How can a small helical protein grip a surface that mixes greasy side chains, exposed backbone and acidic groups? Nonpolar patches need covering, while polar groups that give up their water need new partners. That is the problem at this site on ribonuclease VapC from Geodermatophilaceae.

Target sequence: MTLVVDSSAVVAALVNDGPEGDWAREAMEGQPLAAPAHLFVEVSNSLRRNVMAGHLTRDVAALAHHDLAQLRVAVFGFEPFAERVWELHPTVTAYDAAYVALAEELDVPVVTLDRRLARANGPTCTFLTPD

Starting binder: SLMEMALLNPIAEMIAEFKKTLKEDKSLTGKQRRAYKRALSLAQQLKGQPRLDPEAFKSIMDNAARVARARNQ

The two are predicted to dock like this:
């Protein structure tokens, strides 16, 4: 089943050794993955922040960043989603709205660990979260 | 062979189908026409991504096509 994956799900799959990382890896395993093109920049920046905060070592983050570059995800540019992203702006950030708009256009779930996004008013797609 | 290469590109077949529908189906509403244009944009973007395997392409395209063909979206 095709899944849209957000940056929280990908970060967890790459570096989280706990239950949320196990969940993310299992949810995405063997599935066709899609995302907005900015997924990669968001994940790269999240890895950077985790190193600066002392949550990841530089070596672990470098390996995760290499794996990010190898990730097989169909990426989509912003233009077809521009109208829907703006419709969502009252309740969803533009960064998150792109994932939602793509998922709505494909009629597939968003895999996310962000429960605030999963509960937001506005989206019509399904969300897959831990628990 | 050129024939073999054409038969092995299901994204190109889907693109051709969407273009044909947009050109020939006079019953499309404005909303339906925009939906087909978005699906065409998605198919064209997928065509440029050589990292994906054929099964991933097919799964994503089947979803996009189903959404585009639904007249109520």
């Amino acid at each position: 089943m095709t899944l849209v994956v957000d940056s929280s799900a990908v970060v967890a799959a790459l570096v989280n050794d706990g239950p949320e990382g196990d969940w993310a890896r299992e949810a995405m395993e063997g599935q066709p993955l899609a995302a907005p093109a900015h997924l990669f920049v968001e994940v790269s920046n999240s890895l950077r922040r985790n190193v600066m905060a002392g949550h990841l070592t530089r070596d672990v983050a470098a390996l995760a960043h290499h794996d990010l570059a190898q990730l097989r995800v169909a990426v989509f540019g912003f233009e077809p989603f521009a109208e829907r992203v703006w419709e969502l702006h009252p309740t969803v950030t533009a960064y998150d709205a792109a994932y939602v708009a793509l998922a709505e256009e494909l009629d597939v779930p968003v895999v996310t660990l962000d429960r605030r996004l999963a509960r937001a008013n506005g989206p019509t797609c399904t969300f897959l979260t831990p628990d | 062979s050129l024939m073999e290469m054409a038969l092995l590109n299901p994204i190109a077949e889907m693109i051709a189908e969407f273009k044909k529908t947009l050109k020939e189906d006079k019953s499309l509403t404005g909303k339906q026409r925009r939906a087909y244009k978005r699906a065409l944009s998605l198919a064209q973007q997928l065509k440029g991504q050589p990292r994906l395997d054929p099964e991933a392409f097919k799964s994503i395209m089947d979803n996009a096509a189903r959404v585009a063909r639904a007249r109520n979206q």

The structures and binding outcomes here are computational estimates, and none has been measured. Each mutant is compared with the parent sequence, the best design so far, and a substitution is carried forward only if it improves on that parent.

## Mutant 1: Q45A

Q45, in the binder's helix 2, rests on target F76 and hydrogen-bonds to the backbone of G77. True or false: Q45A boosts affinity.

Result: False; predicted affinity goes down. Alanine only grazes target V75, and binder R38 loses contact with target P80. A methyl group cannot form the hydrogen bond, which probably contributes to the cost.

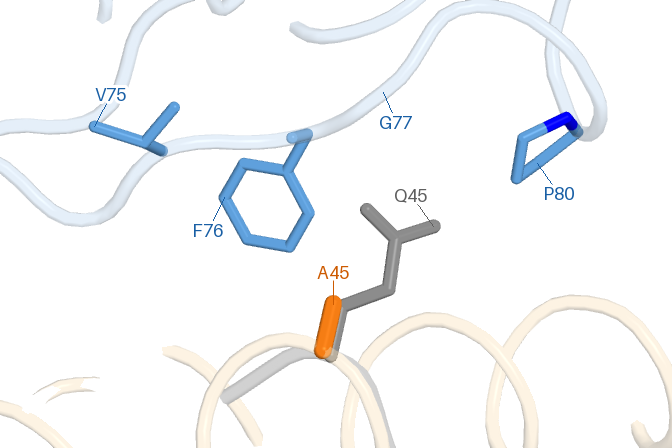
Q45A beside V75, F76, G77 and P80, with the old side chain gray, the new one orange and target residues blue. Dashes in these pictures mark polar contacts in a single prediction; the description keeps to bonds found in a majority of the models.

## Mutant 2: N63S

N63, in the binder's helix 3, lies against target L106. What is the verdict on N63S?

Result: Detrimental, by prediction. Serine merely brushes target T2, L106 and V108, and binder R66 stops packing against target D107. Serine seems too short to fill the space.

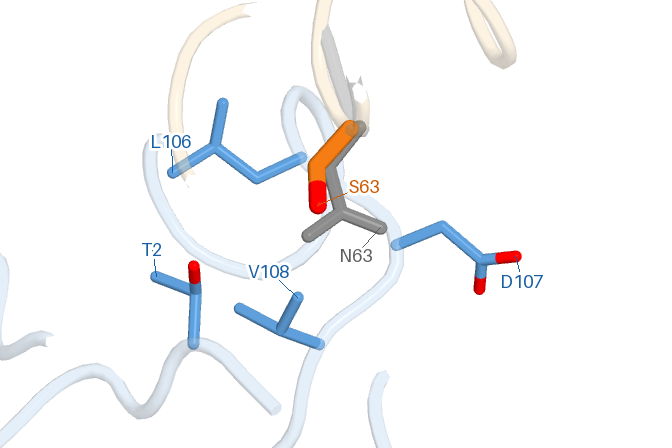
N63S with target T2, L106, D107 and V108.

## Mutant 3: R66Q

Binder R66, in helix 3, packs against target D107 and forms a salt bridge with it. Would R66Q bind more weakly than the parent, or more strongly?

Result: More weakly, the prediction says. Glutamine finds no lasting partner, which suggests that the aspartate calls for a long, positive side chain.

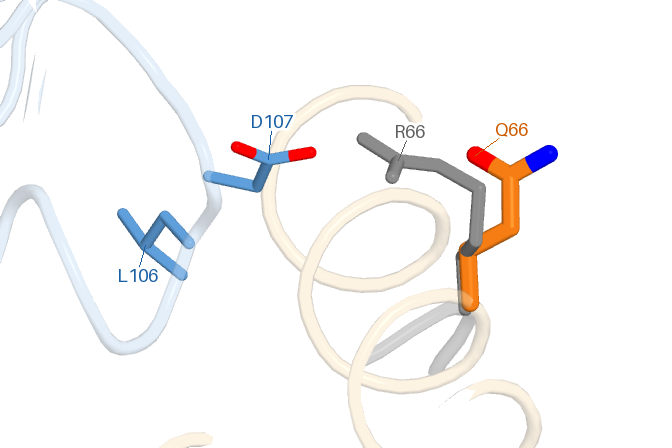
R66Q with target L106 and D107.

## Mutant 4: A35L

Binder A35, in helix 2, only skims target E105. Is there any benefit from A35L?

Result: None; it is a predicted liability. Leucine gets no better hold. Binder L42 gains target P80 while binder S59 slips off target P32, but these shifts do not clearly explain the loss.

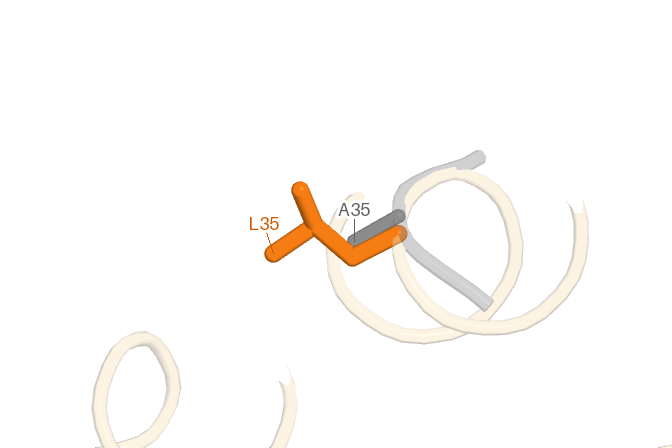
A35L, with no target residue near enough to draw.

## Mutant 5: R51L

R51, in a binder loop, lightly touches target A69 and R72. True or false: R51L strengthens binding.

Result: False; computed affinity falls. Leucine just grazes target A74. Perhaps this peripheral position prefers a charged, water-friendly group, though the contacts say little.

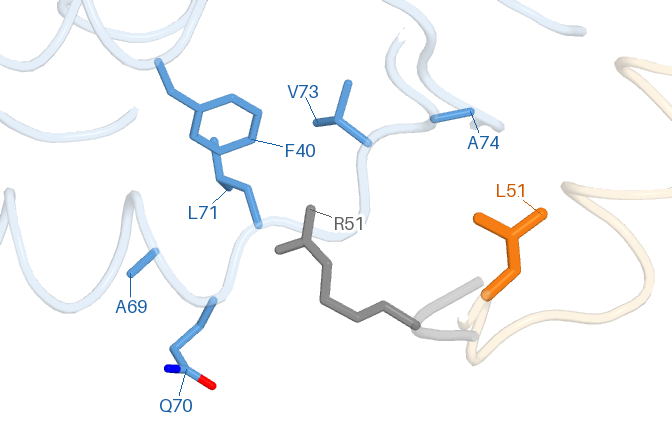
R51L near target F40, A69, Q70, L71, V73 and A74.

## Mutant 6: N63H

Return to binder N63, seated on target L106. How should we judge N63H?

Result: Severely detrimental in the model, with no reliable bound arrangement emerging. A rigid ring may not fit where the small amide sits.

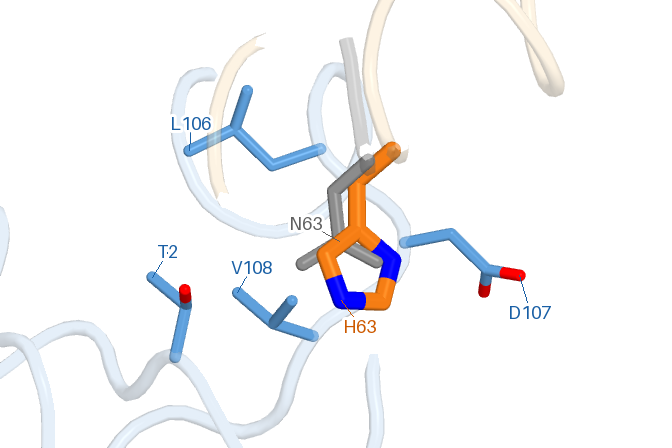
N63H with target T2, L106, D107 and V108.

## Mutant 7: R38Y

Binder R38, in helix 2, lies against target P80 and E105 and pairs with the glutamate's charge. Is R38Y a weaker binder or a stronger one?

Result: Predicted to be weaker, and its placement on the target is uncertain. Tyrosine offers bulk but no positive charge, so the missing salt bridge is a plausible cause.

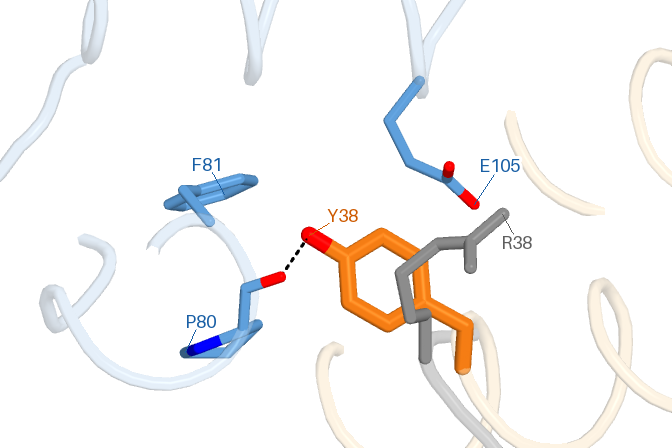
R38Y with target P80, F81 and E105.

## Mutant 8: Q45N

Binder Q45 covers target F76 while bonding to the G77 backbone. Does Q45N bring any benefit?

Result: None; it is a major predicted liability, leaving no trustworthy model of the complex. Asparagine keeps the amide but is a carbon shorter. Together with alanine, it suggests that both reach and chemistry matter here.

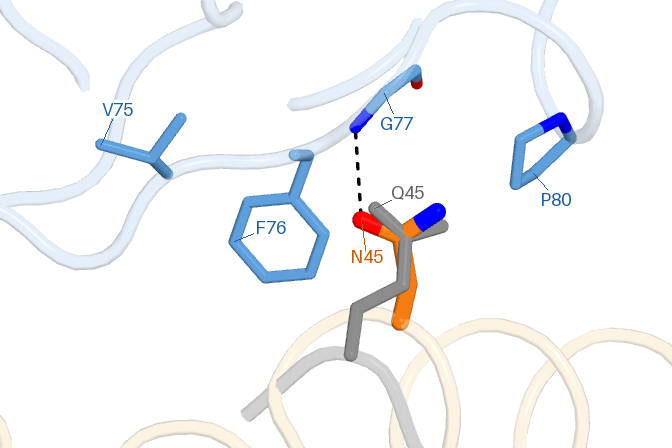
Q45N with target V75, F76, G77 and P80.

## Mutant 9: L46F

Binder L46, in helix 2, packs against target F76. True or false: L46F raises affinity.

Result: False; modelled affinity drops. The ring touches both target A74 and F76, but binder S59 loses target P32. The new shape may disturb how the helices sit.

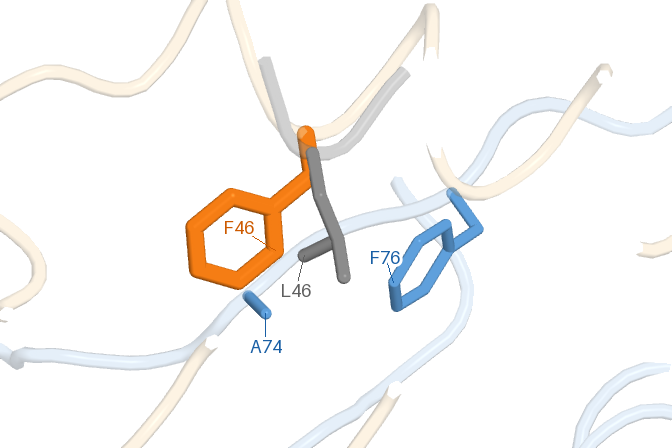
L46F with target A74 and F76.

## Mutant 10: R38E

Binder R38 meets target P80 and forms a salt bridge with E105. What is the verdict on R38E?

Result: Strongly detrimental, by prediction, and the binder cannot be placed with confidence. Putting an acid opposite an acid probably turns attraction into repulsion, consistent with a larger loss than neutral tyrosine gives.

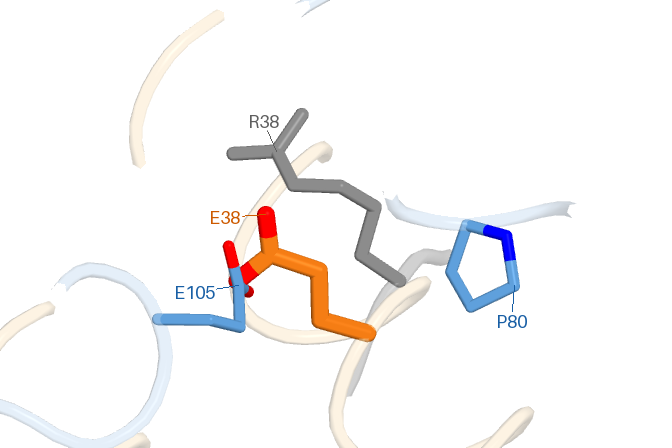
R38E laid onto the parent's pose, with target P80 and E105.

## Mutant 11: N63F

Again consider binder N63 against target L106. Would N63F weaken binding or strengthen it?

Result: It is expected to weaken binding greatly, and no dependable docking emerges. Phenylalanine might seem a natural partner for leucine, but with both rings faring badly and serine also losing, the space appears to suit asparagine's size.

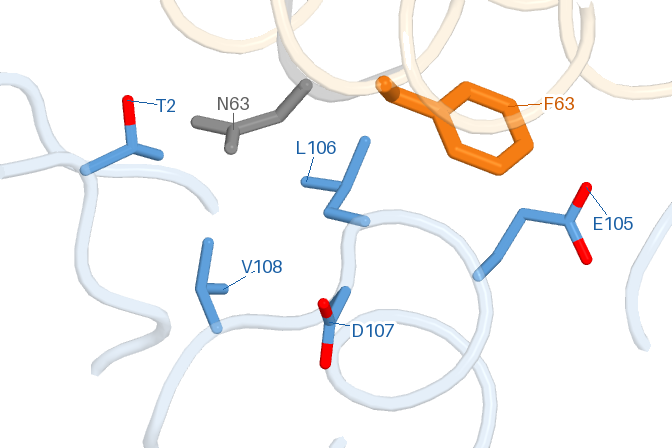
N63F superimposed on the parent's pose, with target T2, E105, L106, D107 and V108.

## Mutant 12: A56S

Binder A56, in helix 3, sits on target P32. Is anything gained from A56S?

Result: No predicted benefit, and no harm, so the parent stays. Serine keeps the proline contact, and the added hydroxyl is apparently small enough to be tolerated.

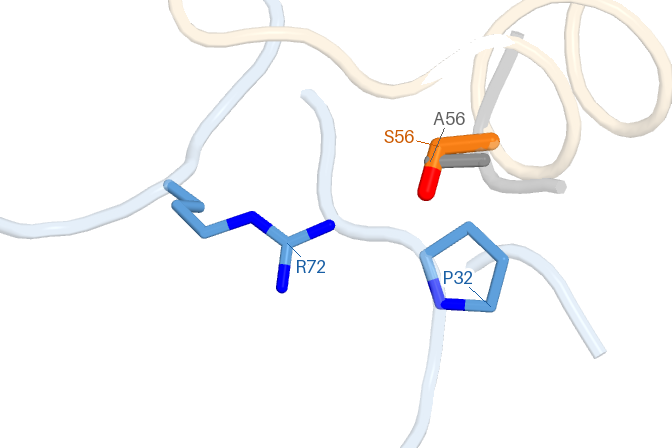
A56S with target P32 and R72.

## Mutant 13: R51K

Binder R51 makes only glancing contact with target A69 and R72. True or false: R51K boosts affinity.

Result: True; predicted affinity goes up, and R51K joins the parent sequence. Lysine only brushes target R72, so the contacts do not explain the gain. Unlike leucine it retains the charge, and its smaller tip may suit the loop better than arginine's.

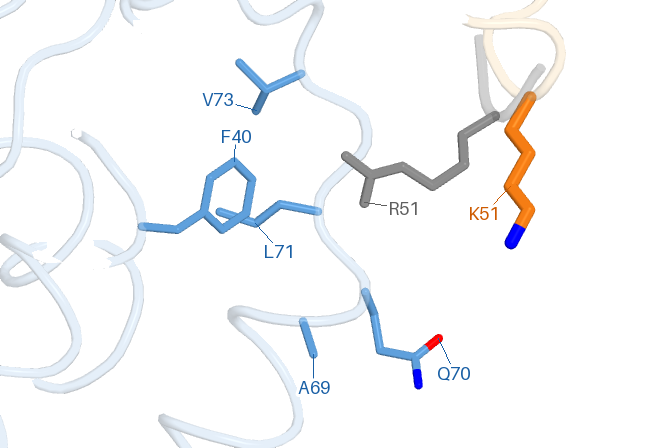
R51K near target F40, A69, Q70, L71 and V73.

## Mutant 14: L42F

Binder L42, in helix 2, nestles against target F76, F81 and E105. How does L42F fare against the new parent?

Result: It is computed to be detrimental, although the ring keeps those neighbours and also reaches target P80, L102 and L106. Touching more need not mean fitting better, and phenylalanine may crowd this hollow.

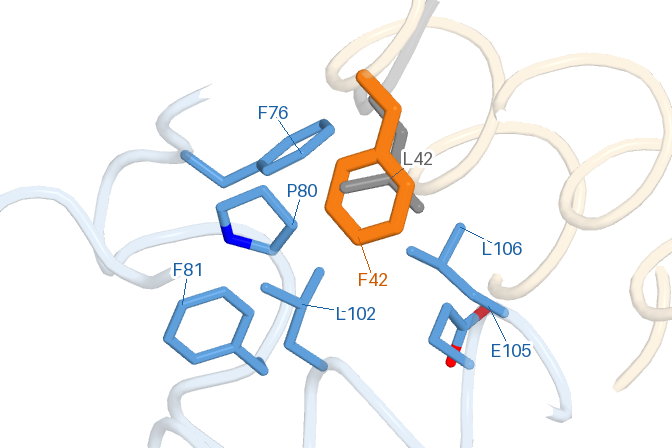
L42F amid target F76, P80, F81, L102, E105 and L106.

## Mutant 15: Q49N

Q49, in the binder's loop, lies along target A74 and V75 and hydrogen-bonds to the V75 backbone. Will Q49N bind more loosely or more tightly?

Result: More loosely, according to the model. Asparagine only skims target V73, A74 and V75, and packing along helix 2 is reshuffled. As at position 45, the shorter amide probably cannot reach the backbone.

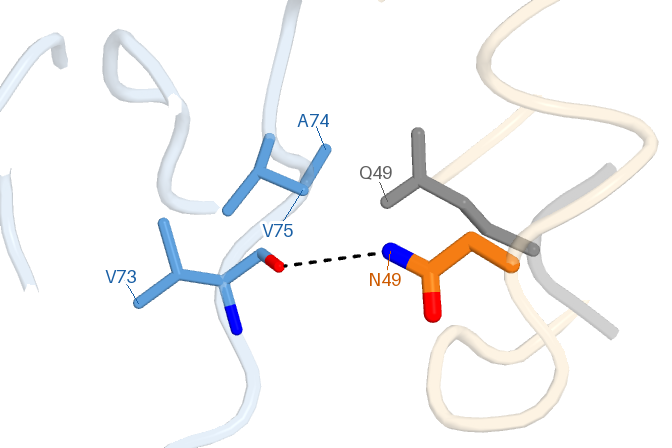
Q49N with target V73, A74 and V75.

## Mutant 16: A39Q

Binder A39, in helix 2, scarcely meets target E105. Does binding benefit from A39Q?

Result: No; it is a predicted liability. Yet glutamine packs against E105 and hydrogen-bonds to its side chain and backbone. Binder N63 also gains a bond to target T2, while binder I60 loses target L106. The new bonds may not repay the cost of stripping water from polar groups.

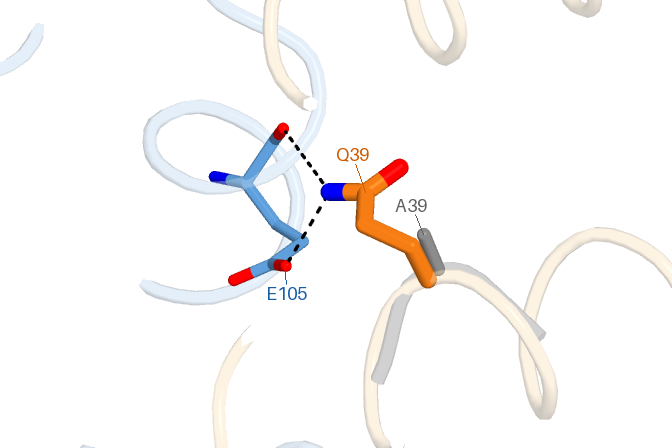
A39Q with target E105.

## Mutant 17: G48E

Binder G48, at the end of helix 2, has no persistent contact with the target. True or false: G48E improves affinity.

Result: False; expected affinity declines. Glutamate makes no stable contact either, so the interface offers no explanation. Glycine may allow a backbone turn that other residues resist.

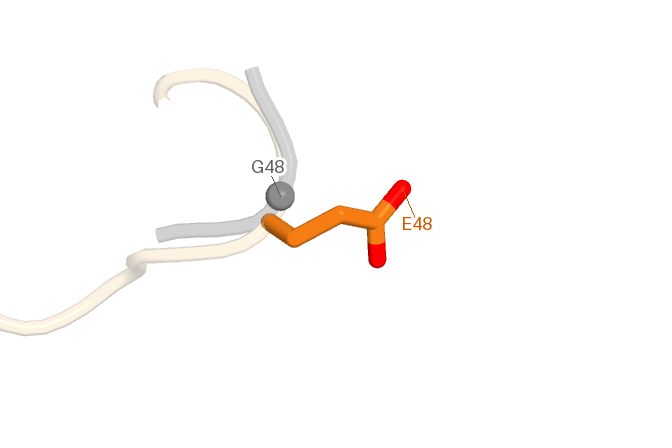
G48E, with no target residue close enough to be shown.

## Mutant 18: L46I

Binder L46 leans on target F76. What is the verdict on its isomer, L46I?

Result: Detrimental, by prediction. Isoleucine still meets F76, and binder L42 gains target P80, so no lost contact accounts for it. Since phenylalanine also loses here, leucine's particular shape may matter.

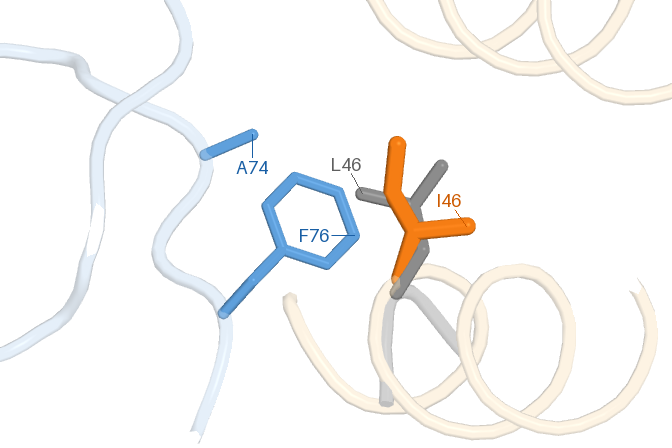
L46I with target A74 and F76.

## Mutant 19: A64V

Binder A64, in helix 3, grazes target E105 and L106. Would A64V bind more weakly or more strongly?

Result: Much more strongly, the model predicts, and it is kept. Valine itself only brushes L106. Elsewhere, binder S41 gains a hydrogen bond to target E79, and binder I60 loses L106. The extra bulk may adjust how the helices settle, but the contacts alone do not explain so large a gain.

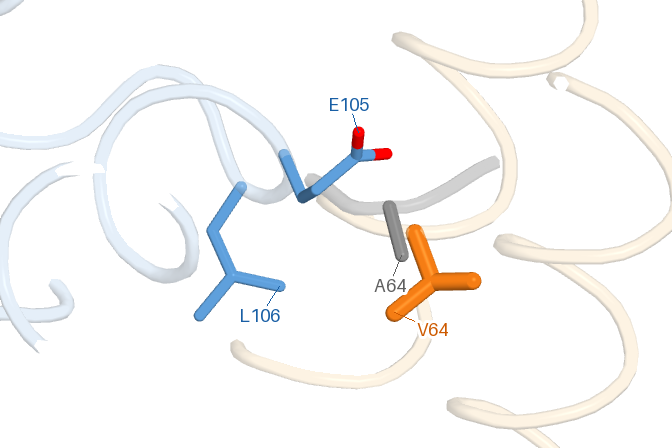
A64V with target E105 and L106.

## What does this target want?

The best design is R51K+A64V, predicted to bind far better than the start, with a confidently modelled interface.

Final binder: SLMEMALLNPIAEMIAEFKKTLKEDKSLTGKQRRAYKRALSLAQQLKGQPKLDPEAFKSIMDNVARVARARNQ

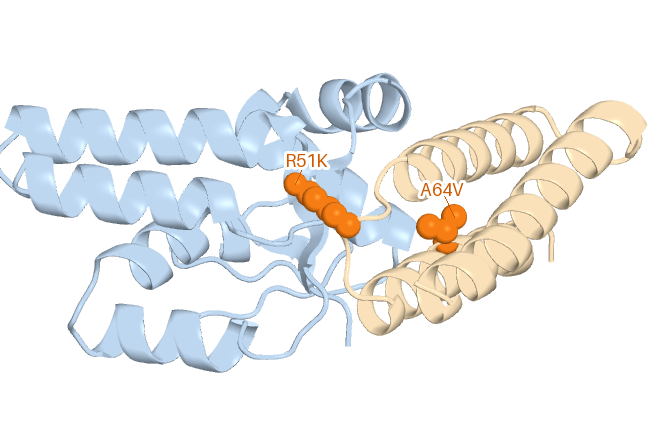
The final complex, with the target pale blue, the binder pale orange and the changed side chains as orange spheres.

The predictions favor leucines at binder positions 42 and 46 over the hydrophobic patch around target F76. Beside them, they favor glutamines at 45 and 49, long enough to bond to the backbone of target G77 and V75. Arginines at binder 38 and 66 answer the acids at target E105 and D107. The final model also pairs binder R71 with target E105 and binder D53 with target R72, though neither position is tested.

Along helix 3, the predictions favor asparagine at 63 against target L106 and accept alanine or serine at 56 against target P32. At the margins of the interface, they prefer lysine at 51, valine at 64 and glycine at 48.

They disfavor shortening the glutamines, removing or reversing the charge at 38, neutralizing 66, placing rings at 42, 46 or 63, and enlarging the alanines at 35 and 39. On this surface, the reach, charge and shape of a side chain appear to matter more than how many neighbours it touches.